# Shaping a minibinder against a Nocardia Rv3651-like protein

A tyrosine on one of the target's helices sits at the centre of the starting interface, surrounded by hydrophobic binder side chains. The target is an Rv3651-like N-terminal domain-containing protein from Nocardia, possibly a single domain of it. All structures and binding outcomes here are computed, not measured.

Target sequence: MCITRKVKAARTPWTVVETLDPAVDPTVVSHGGVGRDFVVLERFLQRAINAARMGTAITPDSVSRHIVATRDRGEPTNALFGQGKNKWVLHTLPVMGPQNRVHGVQFWLGPVDEDPPEPHRVTGVTWDLPNKLVHLTADCTRMSGTPDEKFTPELPLAMFWRSTTRFDHHEAVFNLLYNPHPHGRLQSTGTVQHADGHEMLWQATIRARHDHEAIGAWALLEDLTSDAARPLHPTLEQEAFREYHRTAGTYLGVVHIADGTVVTWLTDPPPWIDWNHAPDEIFPPEDRARLATAVAPDEGVVRALNHEMGYTPTRIVLSPYRGCRGKRLAIGQFFRADDAPAHGRDYHANLQHRKPNPNER

Starting binder: MDIYFSIVLIRLMSEMSDGDKITEEELDRARRALIEVYGLDPDDPEDRKILEELLALFLDIYERVIERRKERR

A model of the two together, with the target as the first chain:
């Protein structure tokens, strides 16, 4: 008996299209779990149709109309193209962002006799700068492994970053958000820790929105983790920076001065403050107003919401921050104001006068 | 904020080998870097005491980072 081994055919993959800004044409941002750098949709479709020899029954425009229909209606479509033995199926699925807005469309265009694989894990997110929040979807929570009952539809800006274990492009994000230009966009990857402790590679695709409908950014977050695309671990120096500041009891964040908000933590957040609240609830209005008038370098004391529904006096020392153009951001060091300075953890207090350092970090 | 120690720490950690233990060469490099950045006089007994405290802190941080990496494996 002679048995020949058949080679397993590759399955037709899903494609993710971003539709983050209605003023610009949609672009392809991933295909088969591999990131793509804002590829023009029409060009992508023409290449795919030609490569699969789909003939004249399918055009980029006919496929694009279904993708746009899904974007506009927030509903899937299914379409059949071709005749006889040359039939093709198009499936389109909306990628939802917060507030029932469509942030993208993923589609599958393949032979009628092939079953599509599982769609990509991708969802929308919105940076809402006037309200100082990031709006999330339930899918974002599920992708992180967080239980459904812990889903919140919004987080303060700095708390959004807490599950990210490596991301090397904070300055590009800050400039996209706080120094926007027309059609500003960014695509980047980062390492995100799942609730069970394993690490994932996520791609963020972000467009700045500064129009009559939105001030901030609209984004897609996609899990691209695979055998071929593994997340990067923090570097030794990144881990050491965090460990030193944990040992020293140092709490550093990037602060937007005018808003009185923390944009991201460079260290762990100060443990005496309950950061799981809207920024307006963490500091009383009069304290936020004083902070908003600061010009780095500066310092002051504010009351900060603690974990016992009260306030703990907190001293904030602001230093200039160079990672964003202009003077809107500062480095804030947070101290519990009712404590003496943590001298035992600051091994260098008596040495600071020995060598001047022109750089501030 | 103590930027001197952070500067030395970042520099030294970026130069470490792939091993799980600090080498004698790496330890000597750390000692020299701490002397240089802090302007210490190795002949001054008080500065030697400061150097030993800074080196102990560096080693403690190094070992904590290495242990966290082992737990991820």
């Amino acid at each position: 008996m002679c048995i020949t081994r058949k080679v397993k055919a590759a399955r037709t993959p899903w494609t993710v299209v971003e539709t983050l800004d209605p003023a610009v044409d949609p672009t392809v941002v991933s295909h088969g779990g591999v990131g793509r750098d804002f590829v023009v949709l029409e060009r992508f479709l023409q290449r795919a149709i030609n490569a699969a020899r789909m003939g004249t029954a399918i055009t980029p425009d006919s496929v694009s109309r279904h993708i746009v229909a899904t974007r506009d209606r927030g509903e899937p479509t299914n379409a059949l193209f071709g005749q006889g033995k040359n039939k093709w199926v198009l499936h389109t699925l909306p990628v939802m962002g917060p507030q029932n807005r469509v942030h993208g469309v993923q589609f599958w265009l393949g032979p009628v006799d092939e079953d599509p694989p599982e769609p990509h894990r991708v969802t929308g997110v919105t940076w809402d700068l006037p309200n100082k929040l990031v709006h999330l979807t339930a899918d974002c929570t599920r992708m992180s492994g967080t239980p459904d009952e812990k889903f919140t539809p919004e987080l303060p800006l700095a708390m959004f970053w807490r599950s990210t274990t490596r991301f090397d492009h904070h300055e590009a994000v800050f400039n996209l958000l706080y120094n926007p230009h027309p059609h500003g966009r960014l695509q980047s990857t980062g390492t995100v820790q799942h609730a069970d402790g394993h690490e994932m590679l996520w791609q963020a695709t972000i467009r700045a929105r500064h129009d009559h409908e939105a001030i901030g950014a609209w984004a897609l977050l996609e899990d691209l983790t695979s055998d071929a695309a593994r997340p990067l671990h923090p570097t030794l120096e990144q881990e050491a920076f965090r460990e030193y500041h944990r040992t020293a009891g140092t709490y550093l964040g990037v602060v937007h001065i005018a808003d009185g908000t923390v944009v991201t933590w460079l260290t762990d957040p100060p443990p005496w403050i309950d950061w799981n609240h809207a920024p307006d609830e963490i500091f009383p209005p009069e304290d936020r107003a004083r902070l908003a008038t600061a010009v780095a370098p500066d310092e002051g004391v504010v009351r900060a919401l603690n974990h016992e529904m009260g306030y703990t006096p907190t001293r904030i020392v602001l230093s200039p921050y160079r990672g964003c153009r202009g003077k809107r951001l500062a480095i804030g060091q947070f101290f519990r104001a009712d404590d003496a300075p943590a001298h035992g953890r600051d091994y260098h207090a008596n040495l600071q006068h020995r060598k001047p350092n022109p750089n501030e970090r | 904020m103590d930027i001197y120690f952070s500067i030395v720490l970042i520099r030294l950690m970026s130069e470490m080998s792939d091993g799980d233990k600090i080498t004698e060469e790496e330890l000597d490099r750390a000692r020299r870097a701490l002397i240089e950045v802090y302007g210490l006089d190795p002949d001054d007994p008080e500065d030697r005491k400061i150097l030993e405290e800074l080196l102990a802190l560096f080693l403690d941080i190094y070992e904590r980072v290495i242990e966290r990496r082992k737990e991820r494996r």

The binder's Phe5, Leu9, Leu57 and Ile61 meet that tyrosine, Tyr244. Residues numbered up to 73 below belong to the binder, and higher numbers to the target. Each variant is built from and compared with the reference, the best design so far.

## Variant 1

With isoleucine 10 to valine, serine 14 to aspartate and arginine 68 to phenylalanine, computed binding goes down sharply. No reliable placement emerges. Phenylalanine cannot keep Arg68's salt bridge to the target's Glu243, and Asp14 may be repelled by Glu237.

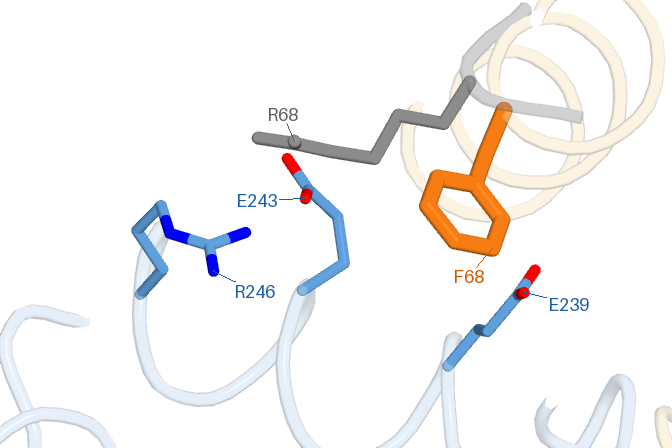
Arginine 68 to phenylalanine, overlaid on the earlier pose near Glu239, Glu243 and Arg246, with the old side chain gray, the new orange and target residues blue. Throughout, dashed lines are the polar contacts of just the one model drawn; the text goes by what most predictions agree on, which may be fewer bonds.

## Variant 2

Leucine 9 to tyrosine, valine 37 to glutamate, leucine 40 to arginine and arginine 64 to leucine come out far behind in the prediction. The pose is uncertain. Tyrosine may fit poorly where Leu9 meets Ala240 and Tyr244, Arg40 brings like charge toward Arg354, and Leu64 cannot form a salt bridge with Glu243.

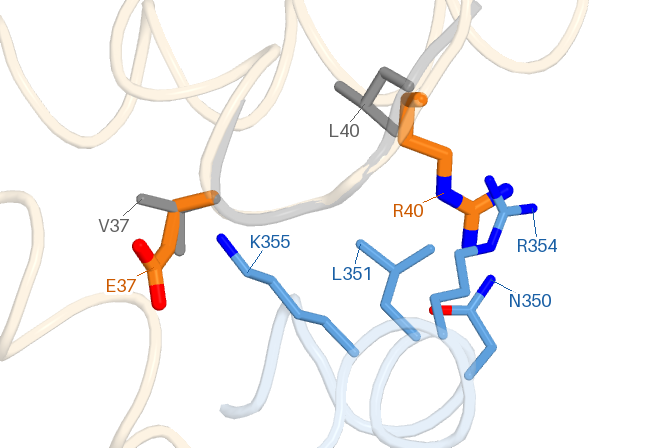
Leucine 40 to arginine and valine 37 to glutamate, overlaid on the earlier pose near Leu351, Arg354 and Lys355.

## Variant 3

After leucine 9 to methionine, isoleucine 10 to phenylalanine, methionine 13 to tyrosine and serine 14 to tyrosine, the modelled interface deteriorates severely. The binder finds no dependable position. Three new rings may crowd the target helix around Glu237, where Met13 lies and the old residues 10 and 14 only brush the surface.

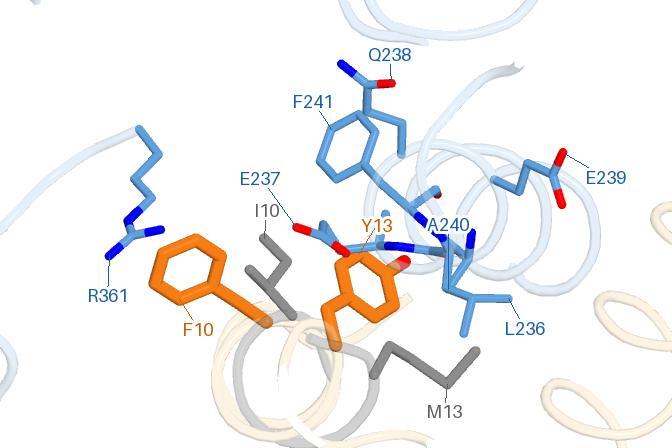
Isoleucine 10 to phenylalanine and methionine 13 to tyrosine, overlaid on the earlier pose near Leu236, Glu237, Ala240 and Phe241.

## Variant 4

Methionine 13 to phenylalanine, leucine 54 to isoleucine, arginine 64 to isoleucine and isoleucine 66 to leucine send computed binding far down. Placement is unresolved. Isoleucine branches close to the backbone and suits helices less well than the residues it replaces, so it may disturb the contacts of Leu54 with His348 and Arg64 with Glu243.

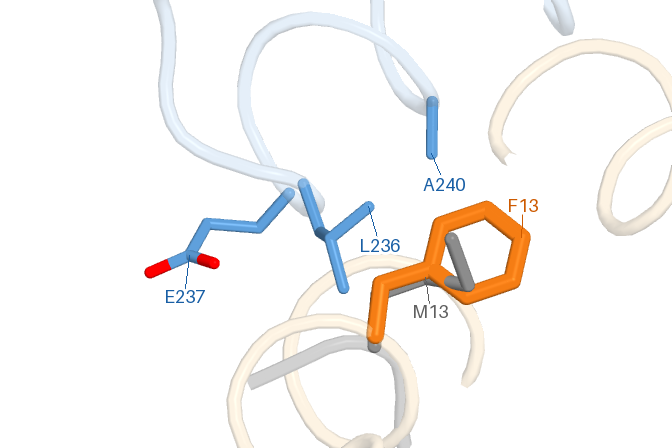
Methionine 13 to phenylalanine, overlaid on the earlier pose beside Leu236, Glu237 and Ala240.

## Variant 5

Glutamate 36 to aspartate and isoleucine 61 to valine come out behind in the prediction. The docking is again unreliable. Glu36 has no stable target contact, whereas Ile61 nestles among Ala240, Glu243 and Tyr244. Losing even one carbon there could loosen the fit.

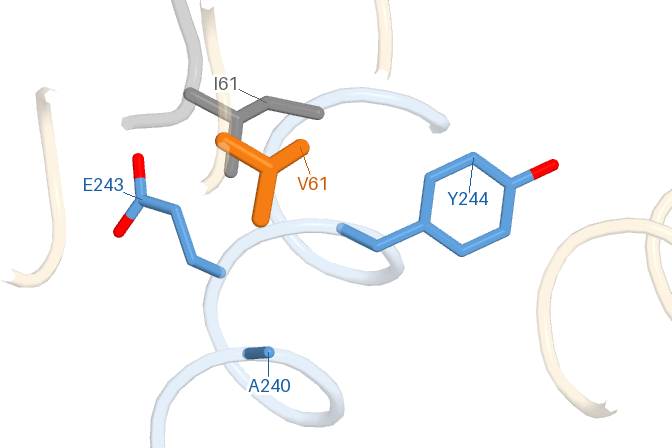
Isoleucine 61 to valine beside Ala240, Glu243 and Tyr244.

## Variant 6

The modelled interface deteriorates greatly with leucine 57 to phenylalanine and arginine 72 to asparagine. No arrangement is convincing. A rigid ring may not fit Leu57's place against Tyr244 and Tyr347, and neutral asparagine gives up Arg72's salt bridge to Glu239.

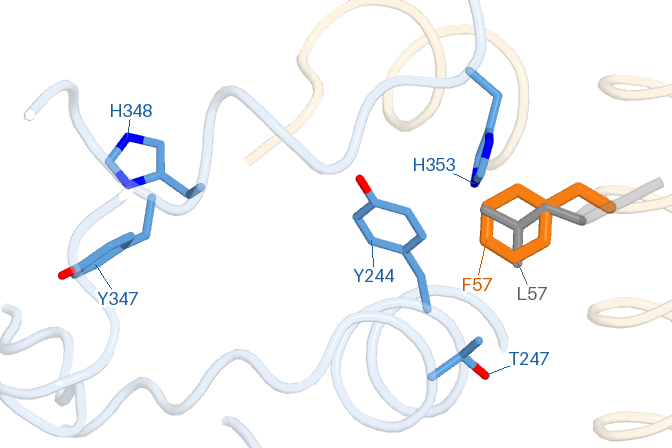
Leucine 57 to phenylalanine near Tyr244, Tyr347 and His348.

## Variant 7

Leucine 54 to alanine, arginine 69 to lysine and arginine 72 to alanine fall far behind in the prediction. The pose stays unsettled. The alanines remove side chains that reach His348 and Glu239. Lysine keeps the charge, but may not reproduce Arg69's simultaneous bonds to Glu239 and the Pro234 backbone.

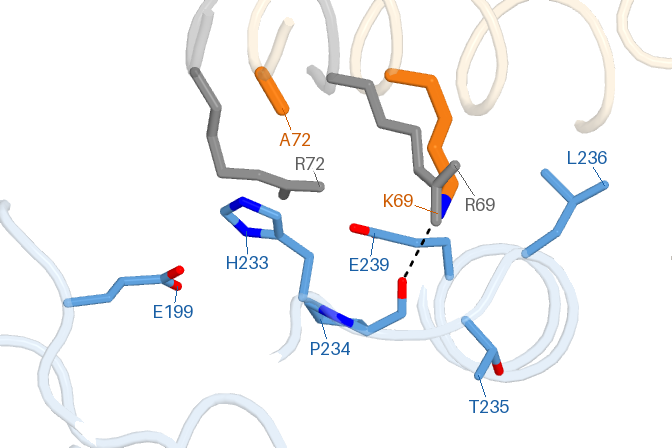
Arginine 69 to lysine and arginine 72 to alanine near His233, Pro234 and Glu239.

## Variant 8

With isoleucine 10 to glutamine and glutamate 36 to serine, computed binding goes up. Ile10 only grazes Glu237 and Phe241, while Gln10 rests against both. Its longer reach and polar tip plausibly suit this mixed surface, although the substitutions are not tested separately. Position 36 still has no steady partner, and Arg72 leaves His233. This variant becomes the reference.

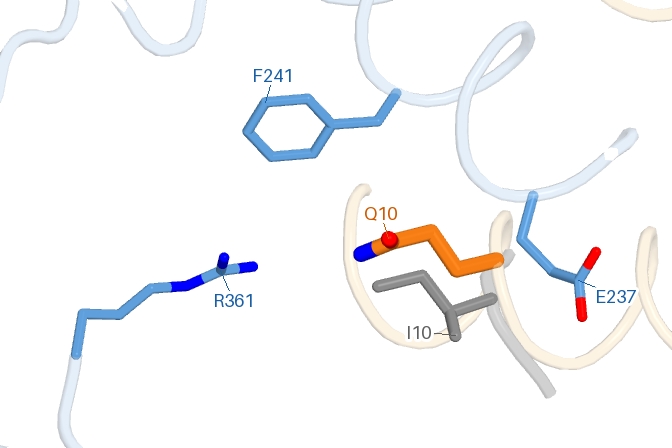
Isoleucine 10 to glutamine beside Glu237 and Phe241.

## Variant 9

Methionine 1 to phenylalanine, leucine 9 to isoleucine, isoleucine 61 to tyrosine and arginine 68 to glutamate cause a steep drop in computed binding. The complex is poorly defined. Met1 lies against His245 and Thr250 in the reference, but the likelier problems are the two reshaped side chains beside Tyr244 and an acid facing Glu243.

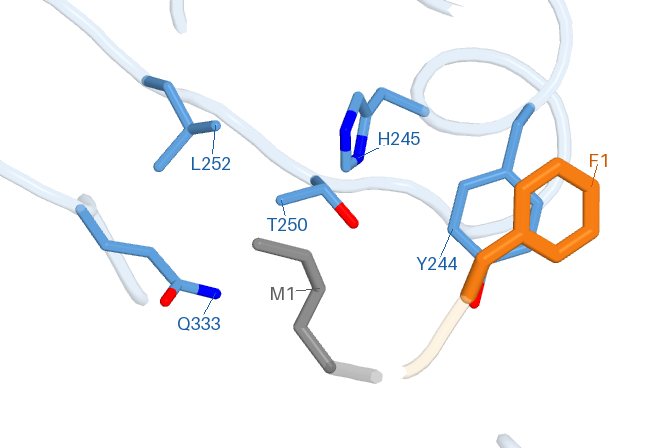
Methionine 1 to phenylalanine, overlaid on the earlier pose near Tyr244, His245 and Thr250.

## Variant 10

Given isoleucine 3 to valine, aspartate 18 to arginine, glutamate 53 to glutamine and arginine 69 to tyrosine, the modelled interface deteriorates sharply. No trustworthy pose results. Positions 3 and 18 have no steady target contacts, so suspicion falls on two forfeited salt bridges, Glu53 to Arg345 and Arg69 to Glu239.

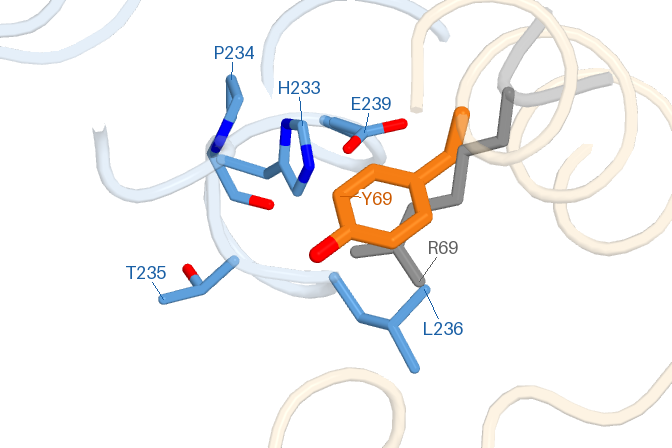
Arginine 69 to tyrosine, overlaid on the earlier pose near Pro234, Leu236 and Glu239.

## Variant 11

Methionine 13 to phenylalanine with arginine 64 to lysine comes out behind in the prediction. Phe13 retains Leu236 and Ala240 but loses Glu237, while Lys64 stays against Glu243 and adds a hydrogen bond to Thr247. Elsewhere, Val65 loses Ala240 and Leu54 trades Tyr347 for Leu351. These mixed changes do not clearly explain the decline.

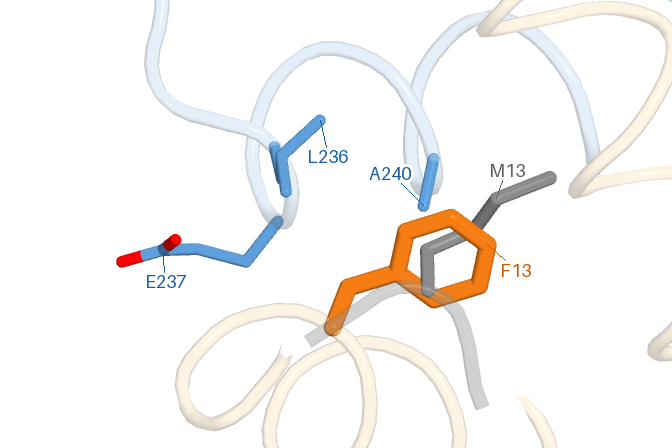
Methionine 13 to phenylalanine beside Leu236, Glu237 and Ala240.

## Variant 12

Computed binding goes down heavily with methionine 13 to tryptophan, serine 14 to tyrosine, leucine 54 to tyrosine and arginine 69 to leucine. Placement is doubtful. The large rings may crowd Glu237 and Tyr347, and leucine cannot supply Arg69's polar bonds.

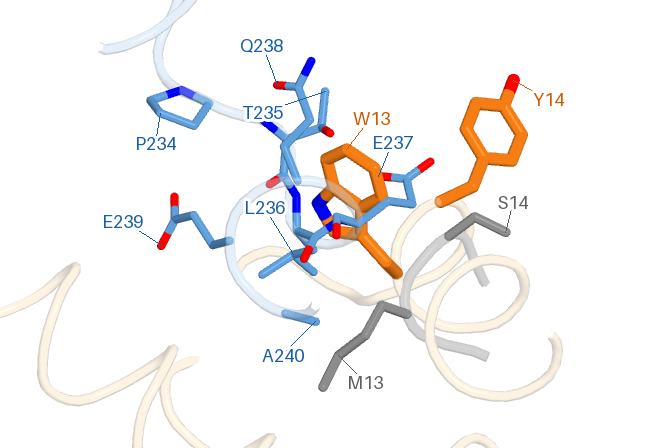
Methionine 13 to tryptophan and serine 14 to tyrosine, overlaid on the earlier pose near Leu236, Glu237 and Ala240.

## Variant 13

Serine 14 to histidine and arginine 69 to tyrosine come out far behind in the prediction. The binder again lacks a reliable position. Histidine adds bulk near Glu237, and tyrosine removes the charge paired with Glu239. Both positions recur in trailing variants, so either could be responsible.

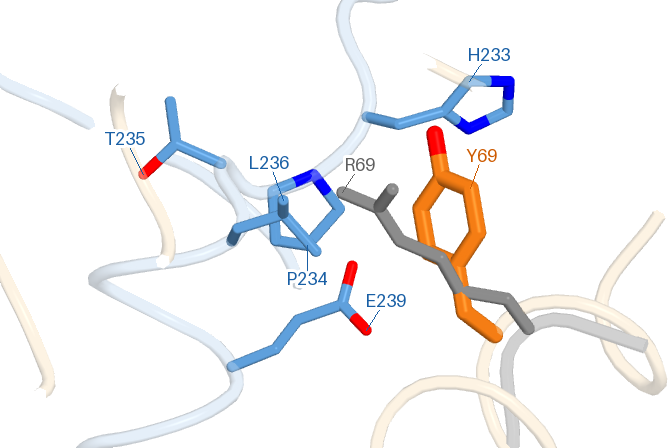
Arginine 69 to tyrosine, overlaid on the earlier pose near Pro234, Leu236 and Glu239.

## Variant 14

With isoleucine 3 to proline, serine 6 to proline and methionine 13 to phenylalanine, the modelled interface improves. Where Ile3 has no steady partner, Pro3 meets Pro297, Val317 and His348, and its backbone hydrogen-bonds to Ser319. Pro6 gives up serine's hydrogen bond to His245, keeps Tyr244, and reaches Ser319, Ile331 and Gln333. Phe13 preserves methionine's contacts.

The binder's Met1 also gains Val317 and Phe335, and the Asp2 backbone bonds to Gln333, while Ile61 loses Glu243. Proline restricts the backbone and is tolerated near the start of a helix, so the pair may hold the N-terminus against the target's strands. All three substitutions enter the new reference.

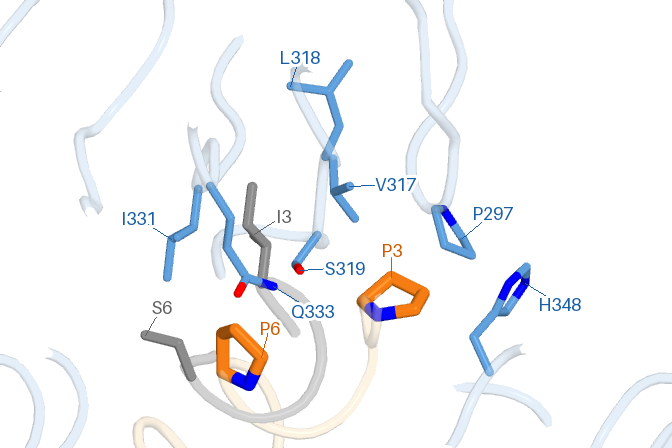
Serine 6 to proline and isoleucine 3 to proline near Pro297, Ser319, Ile331 and Gln333, with the old binder overlaid on the new pose.

## Variant 15

Tyrosine 4 to leucine, leucine 40 to methionine and arginine 64 to glutamate drive computed binding far down. Leu4 keeps His348 but loses Leu351, against which Met40 now rests. Glu64 puts negative charge beside Glu243, a plausible penalty that a new salt bridge from Asp44 to Arg354 apparently cannot offset.

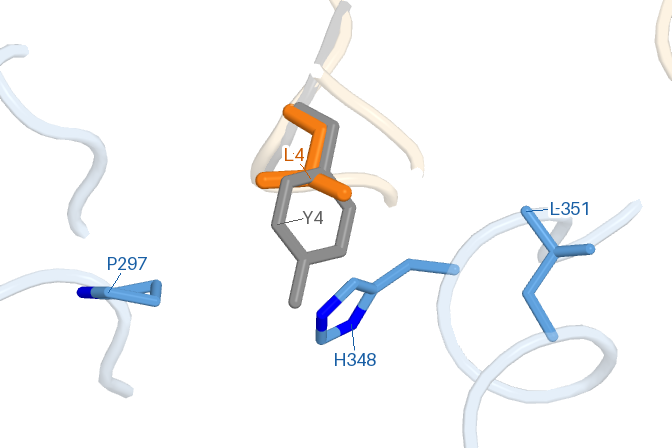
Tyrosine 4 to leucine near Pro297, His348 and Leu351.

## Variant 16

Tyrosine 4 to leucine, isoleucine 7 to tyrosine, arginine 64 to lysine and arginine 73 to histidine come out ahead in the prediction. Leu4 leaves Leu351 but joins Pro297 and Pro320 while keeping His348. Tyr7 extends isoleucine's contact with Pro320 to Arg322, which also gains a salt bridge from the binder's Glu15. Lys64 stays against Glu243, and position 73 has no steady contact before or after.

Broader coverage of the Pro320 loop may outweigh the loss of Pro3's contact with Val317 and Gln10's hydrogen bond to the Pro320 backbone. Leu4 and Lys64 also appear in trailing variants, so their value may depend on context. All four substitutions are kept.

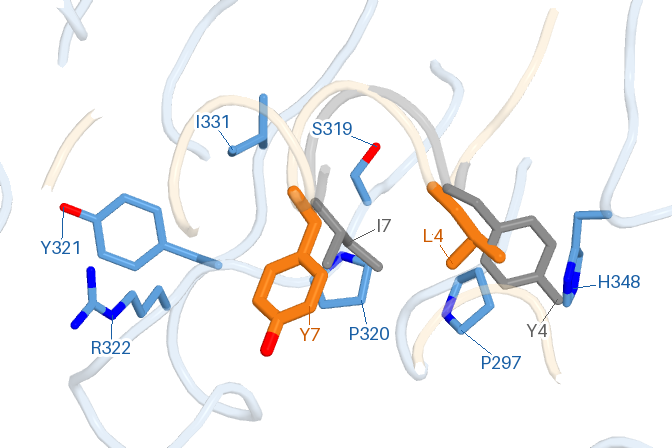
Tyrosine 4 to leucine and isoleucine 7 to tyrosine near Pro297, Pro320, Arg322 and His348.

## The resulting design

The best design combines the substitutions of variants 8, 14 and 16. It comes out far ahead of the start in the prediction, with a confidently modelled interface.

Final binder: MDPLFPYVLQRLFSEMSDGDKITEEELDRARRALISVYGLDPDDPEDRKILEELLALFLDIYEKVIERRKERH

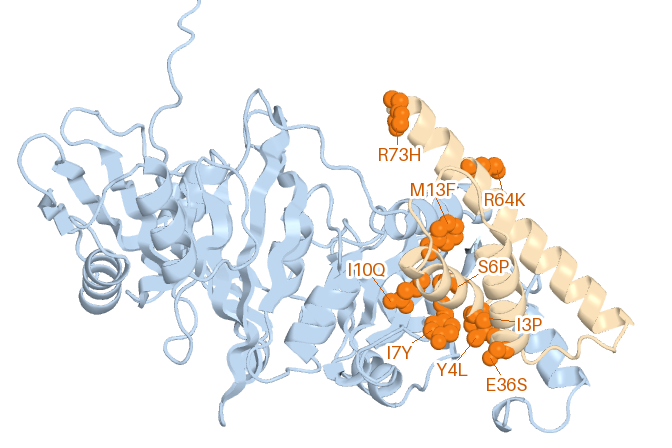
The final complex, with the target pale blue, the binder pale orange and side chains that differ from the start as orange spheres.

## What this target wants

The predictions favor a closely fitted hydrophobic centre: the binder's Phe5, Leu9, Phe13, Ile61 and Val65 along the target helix from Leu236 to Tyr244, with Tyr38, Ile50 and Leu54 around Tyr347 and Leu351. They also favor prolines at 3 and 6 against the strands, leucine at 4 and an aromatic ring at 7 beside Pro320, and glutamine at 10 reaching Phe241 and the Arg322 backbone.

Around this centre, the favored designs match charges. Arg68 and Arg69 pair with the target's Glu243 and Glu239, and position 64 stays basic. Binder acids at 15, 53 and 47 meet Arg322, Arg345 and Arg354, respectively.

The predictions disfavor acids facing Glu243, replacing Arg69, enlarging Ser14, and reshaping Leu9, Leu54, Leu57 or Ile61. Because every variant carries several substitutions, these preferences are inferred from combinations, and actual binding remains untested.